Target, 4-diphosphocytidyl-2-C-methyl-D-erythritol kinase from Moraxella: MMRIFSPAKINLFLHITGVRTDGYHDLQSVFRALDFGDYLEIKPTDGDQLVTLLGADHLTSSLDDNLIVKAAHALAKLHPERTTPITITLDKHIPTGAGLGGGSSNCAATLIALNELWQLGLSTKELIDVGASLGADVPFFIFAHAHRSDAIATGIGEILSSITLPSRAYLLLMPDAHLATAHFFKHAKLSKDSPLMDGLESKQASFERSLIAPFHNCFEVIAAEDSPSVKDALDYLHSLPSQSTPRMTGTGSAVFLPLSAEDLDHATRWQQGAPCRAIICHSLYGTKG

Starting minibinder, 84 residues: MKTKKAAIIHKITGVKKYLLIIQDDELPNEFLIQSYSSKDFEKDPGMEPDNEFFTGDPENIPSFEEVLDNFMAKFGFEIDPEGQ

The two are predicted to dock like this:
């Protein structure tokens, strides 16, 4: 039996920086893995099916559509002689549709674990290549695990490099909101021209701790306008006596507030006062101190 | 709002995906591409896509087929004949 942690992520900022000659919009973001997440338990089993997935019955109508199952089959297609039947049990904590990357994280965790269990000997690069076919965010989770670090993402999200950031506690709010992604399409044009930020290492305080201009999440204003529960969660965090500014992760609906040492004395009270599900969690990686 | 759906399969890994391609009503050269691992998005309009991509041609209005072909070439996919 193998047990692997499947972390959530946040975007410390998310900029759409321009239009490429191939017509795709570039992005710039810093992805940060959290110590909040799901767990996968994977064991060899006897049986006819390559993968039996437990604990995911409510996520898709067919288990074959779950990224965990697709990840197992992708590896088996590439290495059919080394694969044996397995049972995967998902202990799900990351809410779907929250901008926290739960499905992509589960996928990455599956690839990492099966590479070891099946003794495939795949490099990090090879795992990332397989992961990219499963989802654009899957490479981040593989990269972060291998490097024990957060990442700068550029291009359309495929260019990853390590960034060392201070460890941080977060107050994470997870409103039960359904965000209609078609509405972002119309509004997202207003923020497609964010300048590409240089020298991210010297600007860490602005996007890691304070969350201040020019760093932003280009989807946040649209989500707050279109979703009362996202707006209420952001307003609650704005009302707190913290020097940090709140931010939405990804396309929402989750929002977060970085917590200073001073904030930690109040964090439990702030969590209990939140208008929706709220947790206190920490960066998974980072320097102490 | 005009849309196109496509079932696609990765040429190397065999991973199946479902695209929803959405053309902007006011800027017809601009498209949103939503990628799903499940057809459940057809029954659950609130389902979060695995990924979203913004694309457009500033000089021309591409067809849905051109947008789809470009996506498949860029990411290594082909039409899934079983997913039609």
């Amino acid at each position: 039996m193998m047990r692997i942690f499947s972390p959530a992520k946040i975007n410390l900022f998310l900029h759409i920086t321009g239009v490429r000659t191939d017509g795709y919009h570039d992005l710039q973001s810093v992805f940060r893995a959290l110590d909040f997440g799901d767990y996968l338990e994977i064991k060899p089993t006897d049986g006819d099916q390559l993968v039996t997935l437990l604990g995911a019955d409510h996520l898709t109508s067919s288990l074959d559509d779950n990224l965990i199952v697709k990840a197992a089959h992708a590896l088996a297609k590439l290495h059919p002689e080394r694969t044996t039947p397995i049972t995967i049990t998902l202990d799900k904590h990351i809410p779907t549709g929250a901008g926290l990357g739960g499905g992509s994280s589960n996928c990455a965790a599956t690839l990492i674990a099966l590479n070891e269990l099946w003794q495939l000997g795949l490099s990090t690069k090879e795992l990332i290549d397989v992961g990219a076919s499963l989802g654009a965010d899957v490479p981040f989770f593989i990269f972060a695990h291998a490097h024990r670090s957060d990442a700068i993402a550029t291009g359309i999200g495929e260019i990853l490099s390590s960034i060392t950031l201070p460890s941080r506690a977060y107050l994470l709010l997870m409103p039960d909101a359904h965000l209609a992604t078609a509405h972002f399409f119309k509004h997202a044009k207003l923020s497609k021209d964010s300048p590409l930020m240089d020298g991210l290492e010297s600007k860490q305080a602005s996007f890691e701790r304070s969350l201040i201009a020019p760093f932003h999440n280009c989807f946040e204003v649209i989500a707050a306008e279109d979703s009362p529960s996202v707006k209420d969660a952001l307003d609650y965090l704005h009302s707190l006596p913290s020097q940090s500014t709140p931010r939405m992760t990804g396309t929402g609906s989750a929002v977060f507030l970085p917590l200073s040492a001073e904030d930690l004395d109040h964090a439990t009270r702030w969590q209990q006062g939140a208008p929706c599900r709220a947790i206190i969690c920490h960066s998974l990686y980072g320097t102490k101190g | 709002m005009k849309t196109k759906k496509a079932a696609i399969i990765h040429k190397i890994t065999g991973v199946k995906k479902y695209l929803l391609i959405i053309q902007d009503d006011e800027l017809p050269n601009e498209f949103l591409i939503q990628s799903y691992s499940s057809k459940d998005f057809e029954k659950d309009p609130g389902m979060e896509p695995d990924n979203e991509f913004f694309t457009g041609d500033p000089e021309n209005i591409p067809s849905f087929e051109e947008v789809l072909d470009n996506f498949m070439a860029k990411f290594g996919f082909e039409i899934d004949p079983e997913g039609q």

The site includes the target's strand residues Tyr24 and His25, a helix and loop spanning Val130 to Ala136, and helices bearing Lys70 and Phe185. All structures and binding outcomes here are computed rather than measured. Each step mutates the parent, meaning the best binder so far.

## Step 1

Q: Binder Val15, in strand 2, rests against target Leu134. Is V15S harmful or helpful?

A: Very harmful, the prediction suggests. The variant has no reliable pose. A small polar serine probably cannot replace valine's hydrophobic packing.

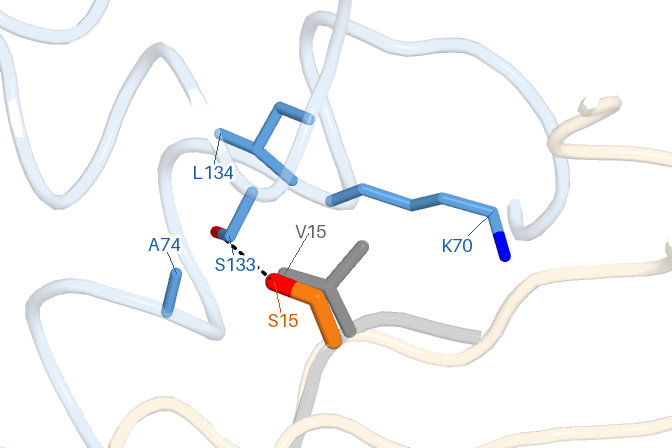
V15S near target Lys70, Ala74, Ser133 and Leu134, with the old side chain gray, the new one orange and target residues blue. Here and below, any dashes link polar atoms that lie close in one sampled model; the text goes by what most predictions agree on, which may be fewer bonds.

## Step 2

Q: Binder Lys74, in helix 2, forms a salt bridge with target Asp22 and lies against Tyr24, near the positive Arg20. How does K74A bind compared with the parent?

A: It is predicted to bind far more weakly. Alanine makes no lasting contact, the pose shifts, and hydrogen bonds to target Lys70 and Asp65 disappear. The lysine may help hold the binder in position.

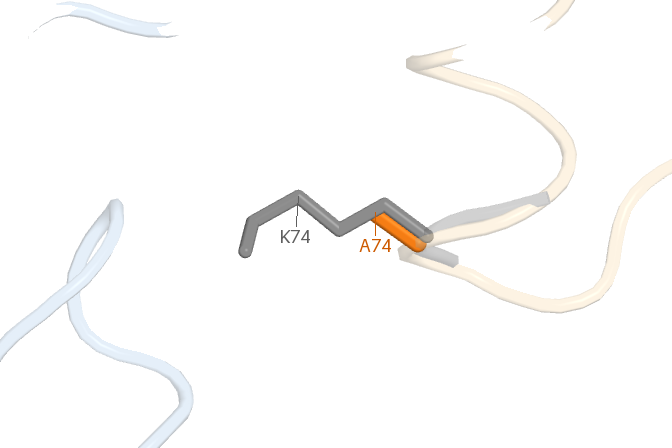
K74A, with the parent overlaid on the variant's pose.

## Step 3

Q: Binder Phe31 (strand 3) grazes target Phe185, binder Phe41 (helix 1) has no stable contact, and binder Glu52 (strand 4) meets target Thr181. Would swapping the parent for F31R+F41Y+E52Q improve our hit?

A: Yes, a predicted improvement, and this becomes the parent. Arg31 and Tyr41 make no steady contact, while Gln52 skims target Thr181, Phe185 and Thr251. Binder Asp24 and Leu27 now reach target Lys186, and binder Asp50 gains a backbone hydrogen bond with target Ala136, though some packing is lost elsewhere. The benefit may be indirect, and no single mutation can be credited.

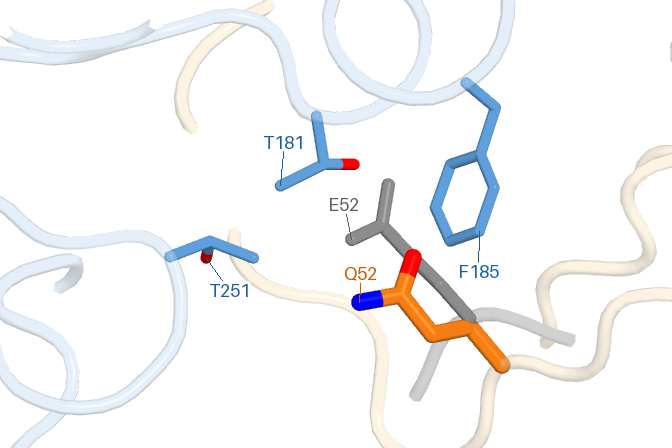
E52Q with target Thr181, Phe185 and Thr251.

## Step 4

Q: The backbone of binder Lys16, in strand 2, hydrogen-bonds to target Lys70. Would K16R bind more weakly than the parent, or more strongly?

A: Probably neither; predicted binding is roughly equal, so the parent stays. Arginine keeps the bond, presumably because it needs only the backbone.

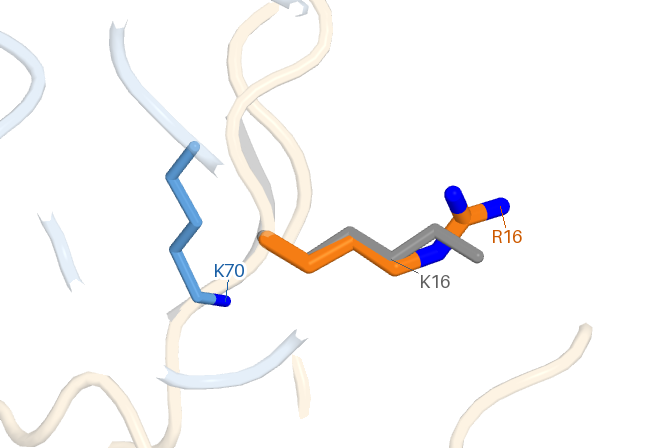
K16R beside target Lys70.

## Step 5

Q: Binder Phe77, in strand 5, leans on target Ser133. Is F77S harmful or helpful?

A: Neither, by the prediction, and Phe77 stays. Serine gives up the contact, suggesting that a ring against this small polar residue contributes little.

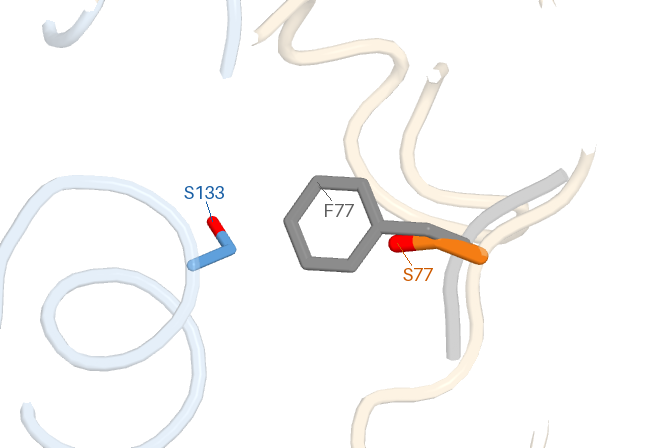
F77S beside target Ser133.

## Step 6

Q: Binder Val15 touches target Leu134, binder Leu32 (strand 3) sits against target Ala182 and Phe185, and binder Lys39 (helix 1) brushes target Asp65. How does V15I+L32Q+K39I bind compared with the parent?

A: Modelled binding is much weaker. Ile15 contacts target Ala74, Ser133 and Leu134, while Gln32 hydrogen-bonds to the backbone of target Ala182 but leaves Phe185. Ile39 remains peripheral. Binder Thr13 and Ser37 lose hydrogen bonds, and binder Asp40 approaches the like-charged target Asp65. Crowding at position 15 or lost hydrophobic packing at 32 could be responsible, but the effects cannot be separated.

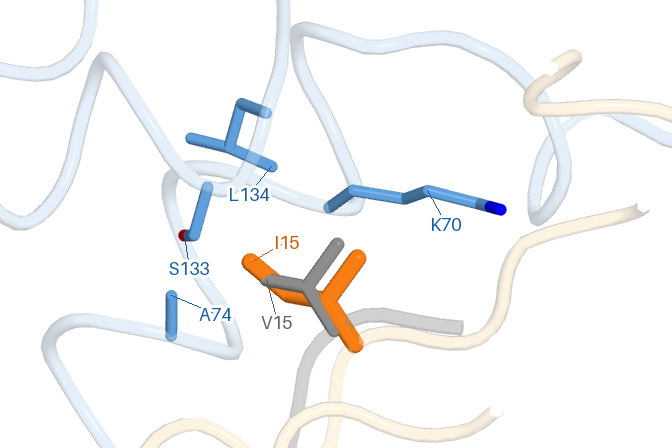
V15I with target Lys70, Ala74, Ser133 and Leu134.

## Step 7

Q: Binder Lys17, in strand 2, lies against target Leu134 and hydrogen-bonds to its backbone. Would swapping the parent for K17T improve our hit?

A: No, it is a lateral change in the prediction and is not kept. Threonine only grazes target Ser133. Binder Asp50 loses its bond with target Ala136, while binder Phe54 gains packing against target Phe219, which may compensate.

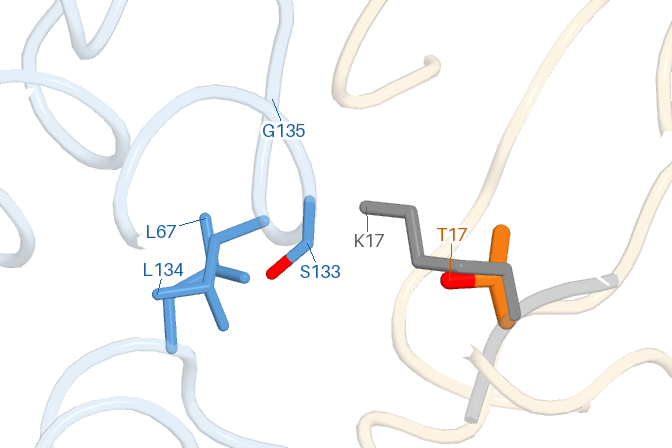
K17T with target Leu67, Ser133, Leu134 and Gly135.

## Step 8

Q: Binder His10, in strand 1, rests on target Ser133. Would H10E bind more weakly than the parent, or more strongly?

A: About equally, by the computation, so His10 stays. Glutamate scarcely reaches Ser133. Binder Thr13 lets go of target Val130 and Ser133, but it and Val15 pick up target Ala74. This edge seems able to trade contacts.

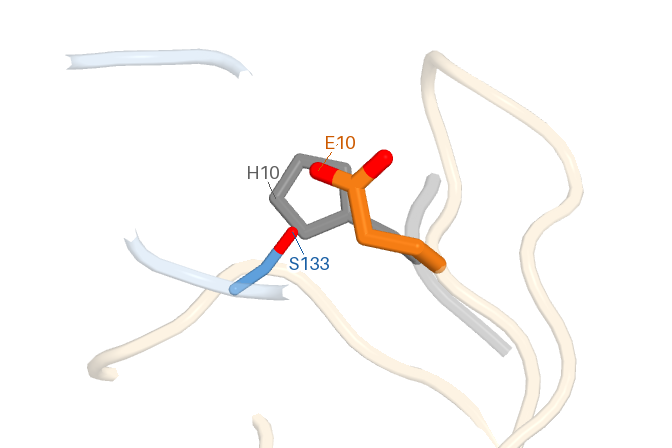
H10E beside target Ser133.

## Step 9

Q: Binder Asp24, in a loop, contacts target Lys186. Is D24N harmful or helpful?

A: Helpful, according to the prediction, and it joins the parent. Asparagine touches both Phe185 and Lys186 on the target, and binder Phe54 gains target Leu190 and Phe219. Binder Leu27 loses its packing and binder Thr55 a hydrogen bond. A neutral amide may sit more comfortably than a carboxylate against an aromatic ring, even with lysine nearby.

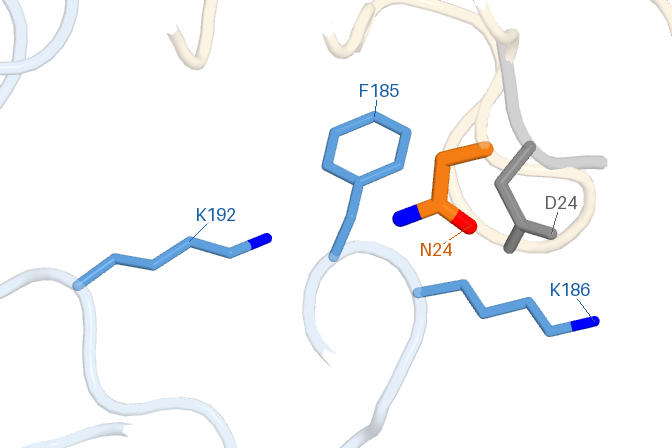
D24N with target Phe185, Lys186 and Lys192.

## Step 10

Q: Binder Asn51, in strand 4, lies against target Gly135 and Ala136, hydrogen-bonding to the latter's backbone. Would swapping the parent for N51A improve our hit?

A: Yes, an improvement is predicted, and the mutation is carried forward. Alanine keeps only the packing against Ala136, so contacts alone do not explain the gain. Perhaps burying the amide costs more than its hydrogen bond repays.

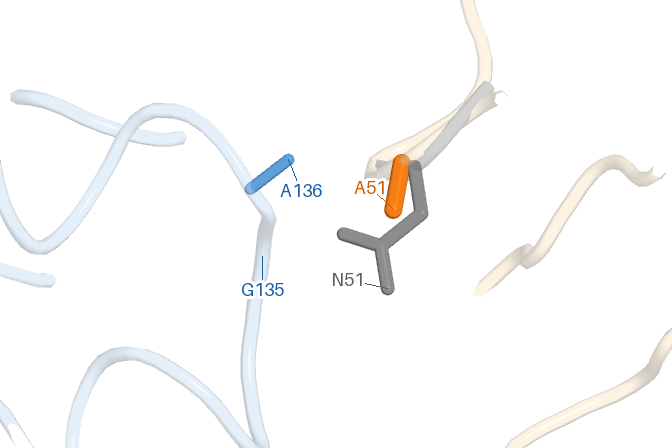
N51A with target Gly135 and Ala136.

## Step 11

Q: Binder Arg31 now lightly brushes target Phe185. Would R31K bind more weakly than the parent, or more strongly?

A: Probably neither; the predictions are level, and Arg31 stays. Lysine keeps the charge and the glancing contact, so the target likely sees little difference.

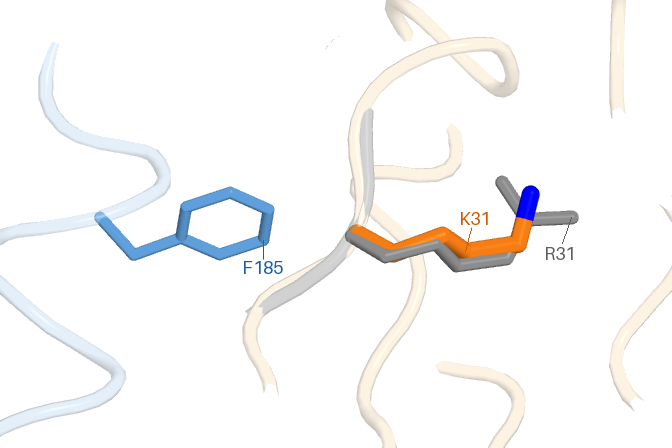
R31K beside target Phe185.

## Step 12

Q: Binder Phe75, in helix 2, nestles against target Tyr24 and Ile156. Is F75H harmful or helpful?

A: Neither, as modelled, and the parent stands. Histidine only skims both residues. Binder Phe53 covers the same pair, which may make Phe75's packing partly redundant.

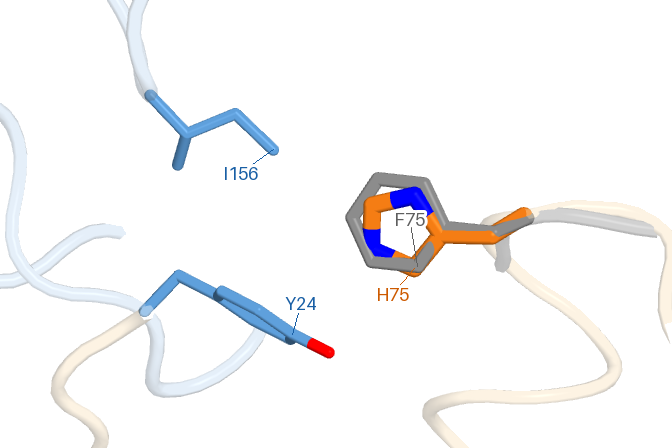
F75H with target Tyr24 and Ile156.

## Step 13

Q: Binder Lys43, in helix 1, has no persistent target contact. How does K43N bind compared with the parent?

A: It is expected to bind much as the parent does and is not adopted. Asparagine finds no steady partner either, probably because this position lies outside the interface.

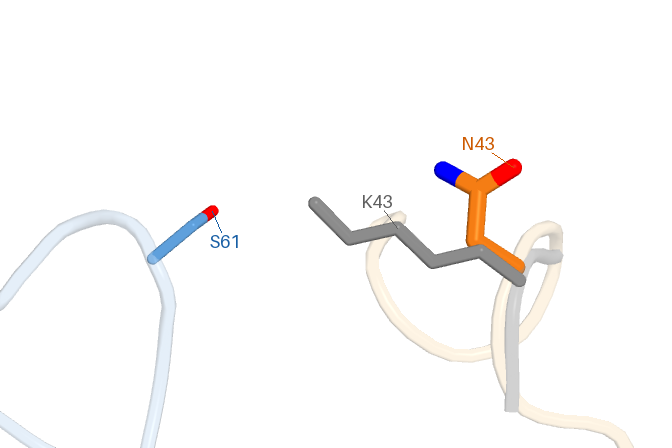
K43N with target Ser61.

## Step 14

Q: Binder Lys74 still pairs with target Asp22 and rests on Tyr24, close to Arg20. Would swapping the parent for K74F improve our hit?

A: No, a large setback is predicted. Phenylalanine contacts target Ile156 instead, and binder Asp50 trades target Leu67 for Gly135. Both alanine and phenylalanine fare badly here, suggesting that the salt bridge and Tyr24 packing outweigh any repulsion from Arg20.

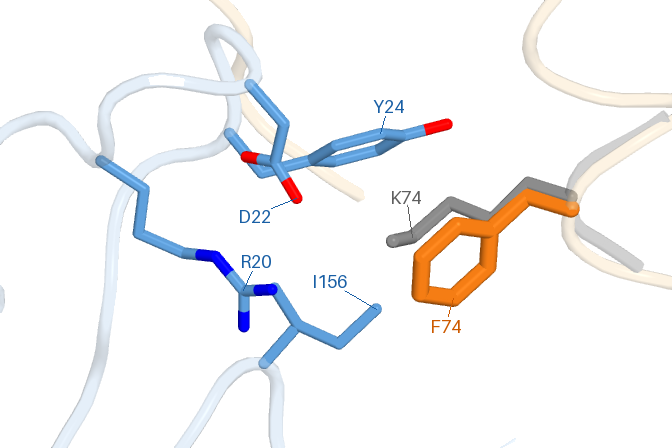
K74F with target Arg20, Asp22, Tyr24 and Ile156.

## Step 15

Q: Binder Lys43 still lacks a stable target partner. Would K43E bind more weakly than the parent, or more strongly?

A: Probably neither; computed binding is similar, and Lys43 stays. Glutamate makes no lasting contact either, so charge here seems unimportant.

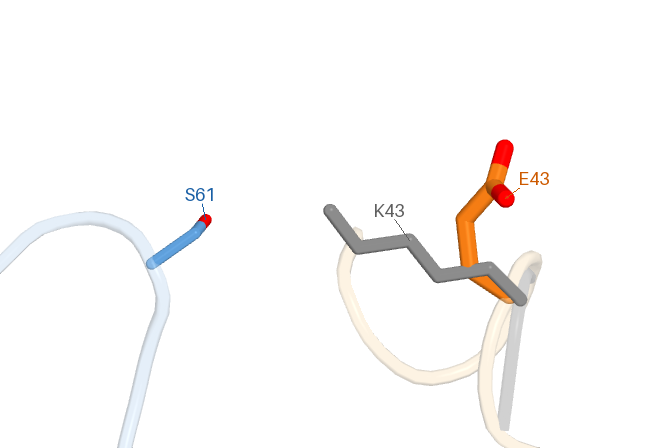
K43E with target Ser61.

## The resulting design

The best design carries F31R+F41Y+E52Q, D24N and N51A. It is predicted to bind far better than the start, with a confidently modelled interface.

Its sequence: MKTKKAAIIHKITGVKKYLLIIQNDELPNERLIQSYSSKDYEKDPGMEPDAQFFTGDPENIPSFEEVLDNFMAKFGFEIDPEGQ

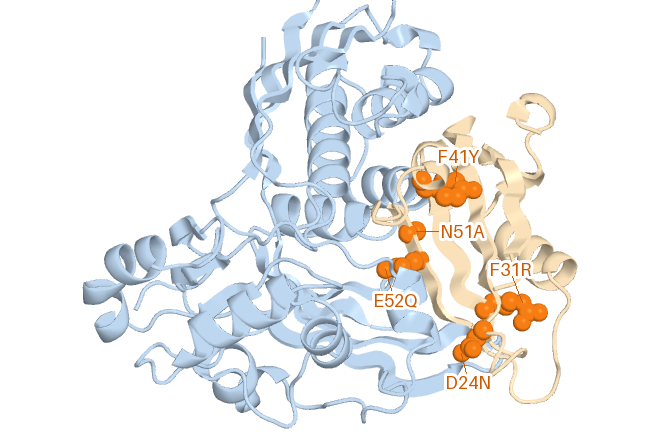
The final complex, with the target pale blue, the binder pale orange and side chains that differ from the start as orange spheres.

## What this target wants

The predictions favor a binder whose strand 4 makes backbone hydrogen bonds with target Gly23, His25 and Ala136. On that strand, Phe53 covers target Tyr24 and Ile156, and Phe54 meets the hydrophobic patch around target Phe185, although neither was mutated.

They also favor lysine at binder position 74, facing target Asp22 and Tyr24, and a compact hydrophobic valine at 15, against target Leu134. Neutral asparagine is preferred at binder position 24 and small alanine at 51. Arg31, Tyr41 and Gln52 are supported only as a group.

The mutations to avoid are serine at 15, alanine or phenylalanine at 74, and the combination V15I+L32Q+K39I. Binder positions 10, 16, 17, 43, 75 and 77 tolerate the substitutions tried, as 31 tolerates lysine, with no predicted gain.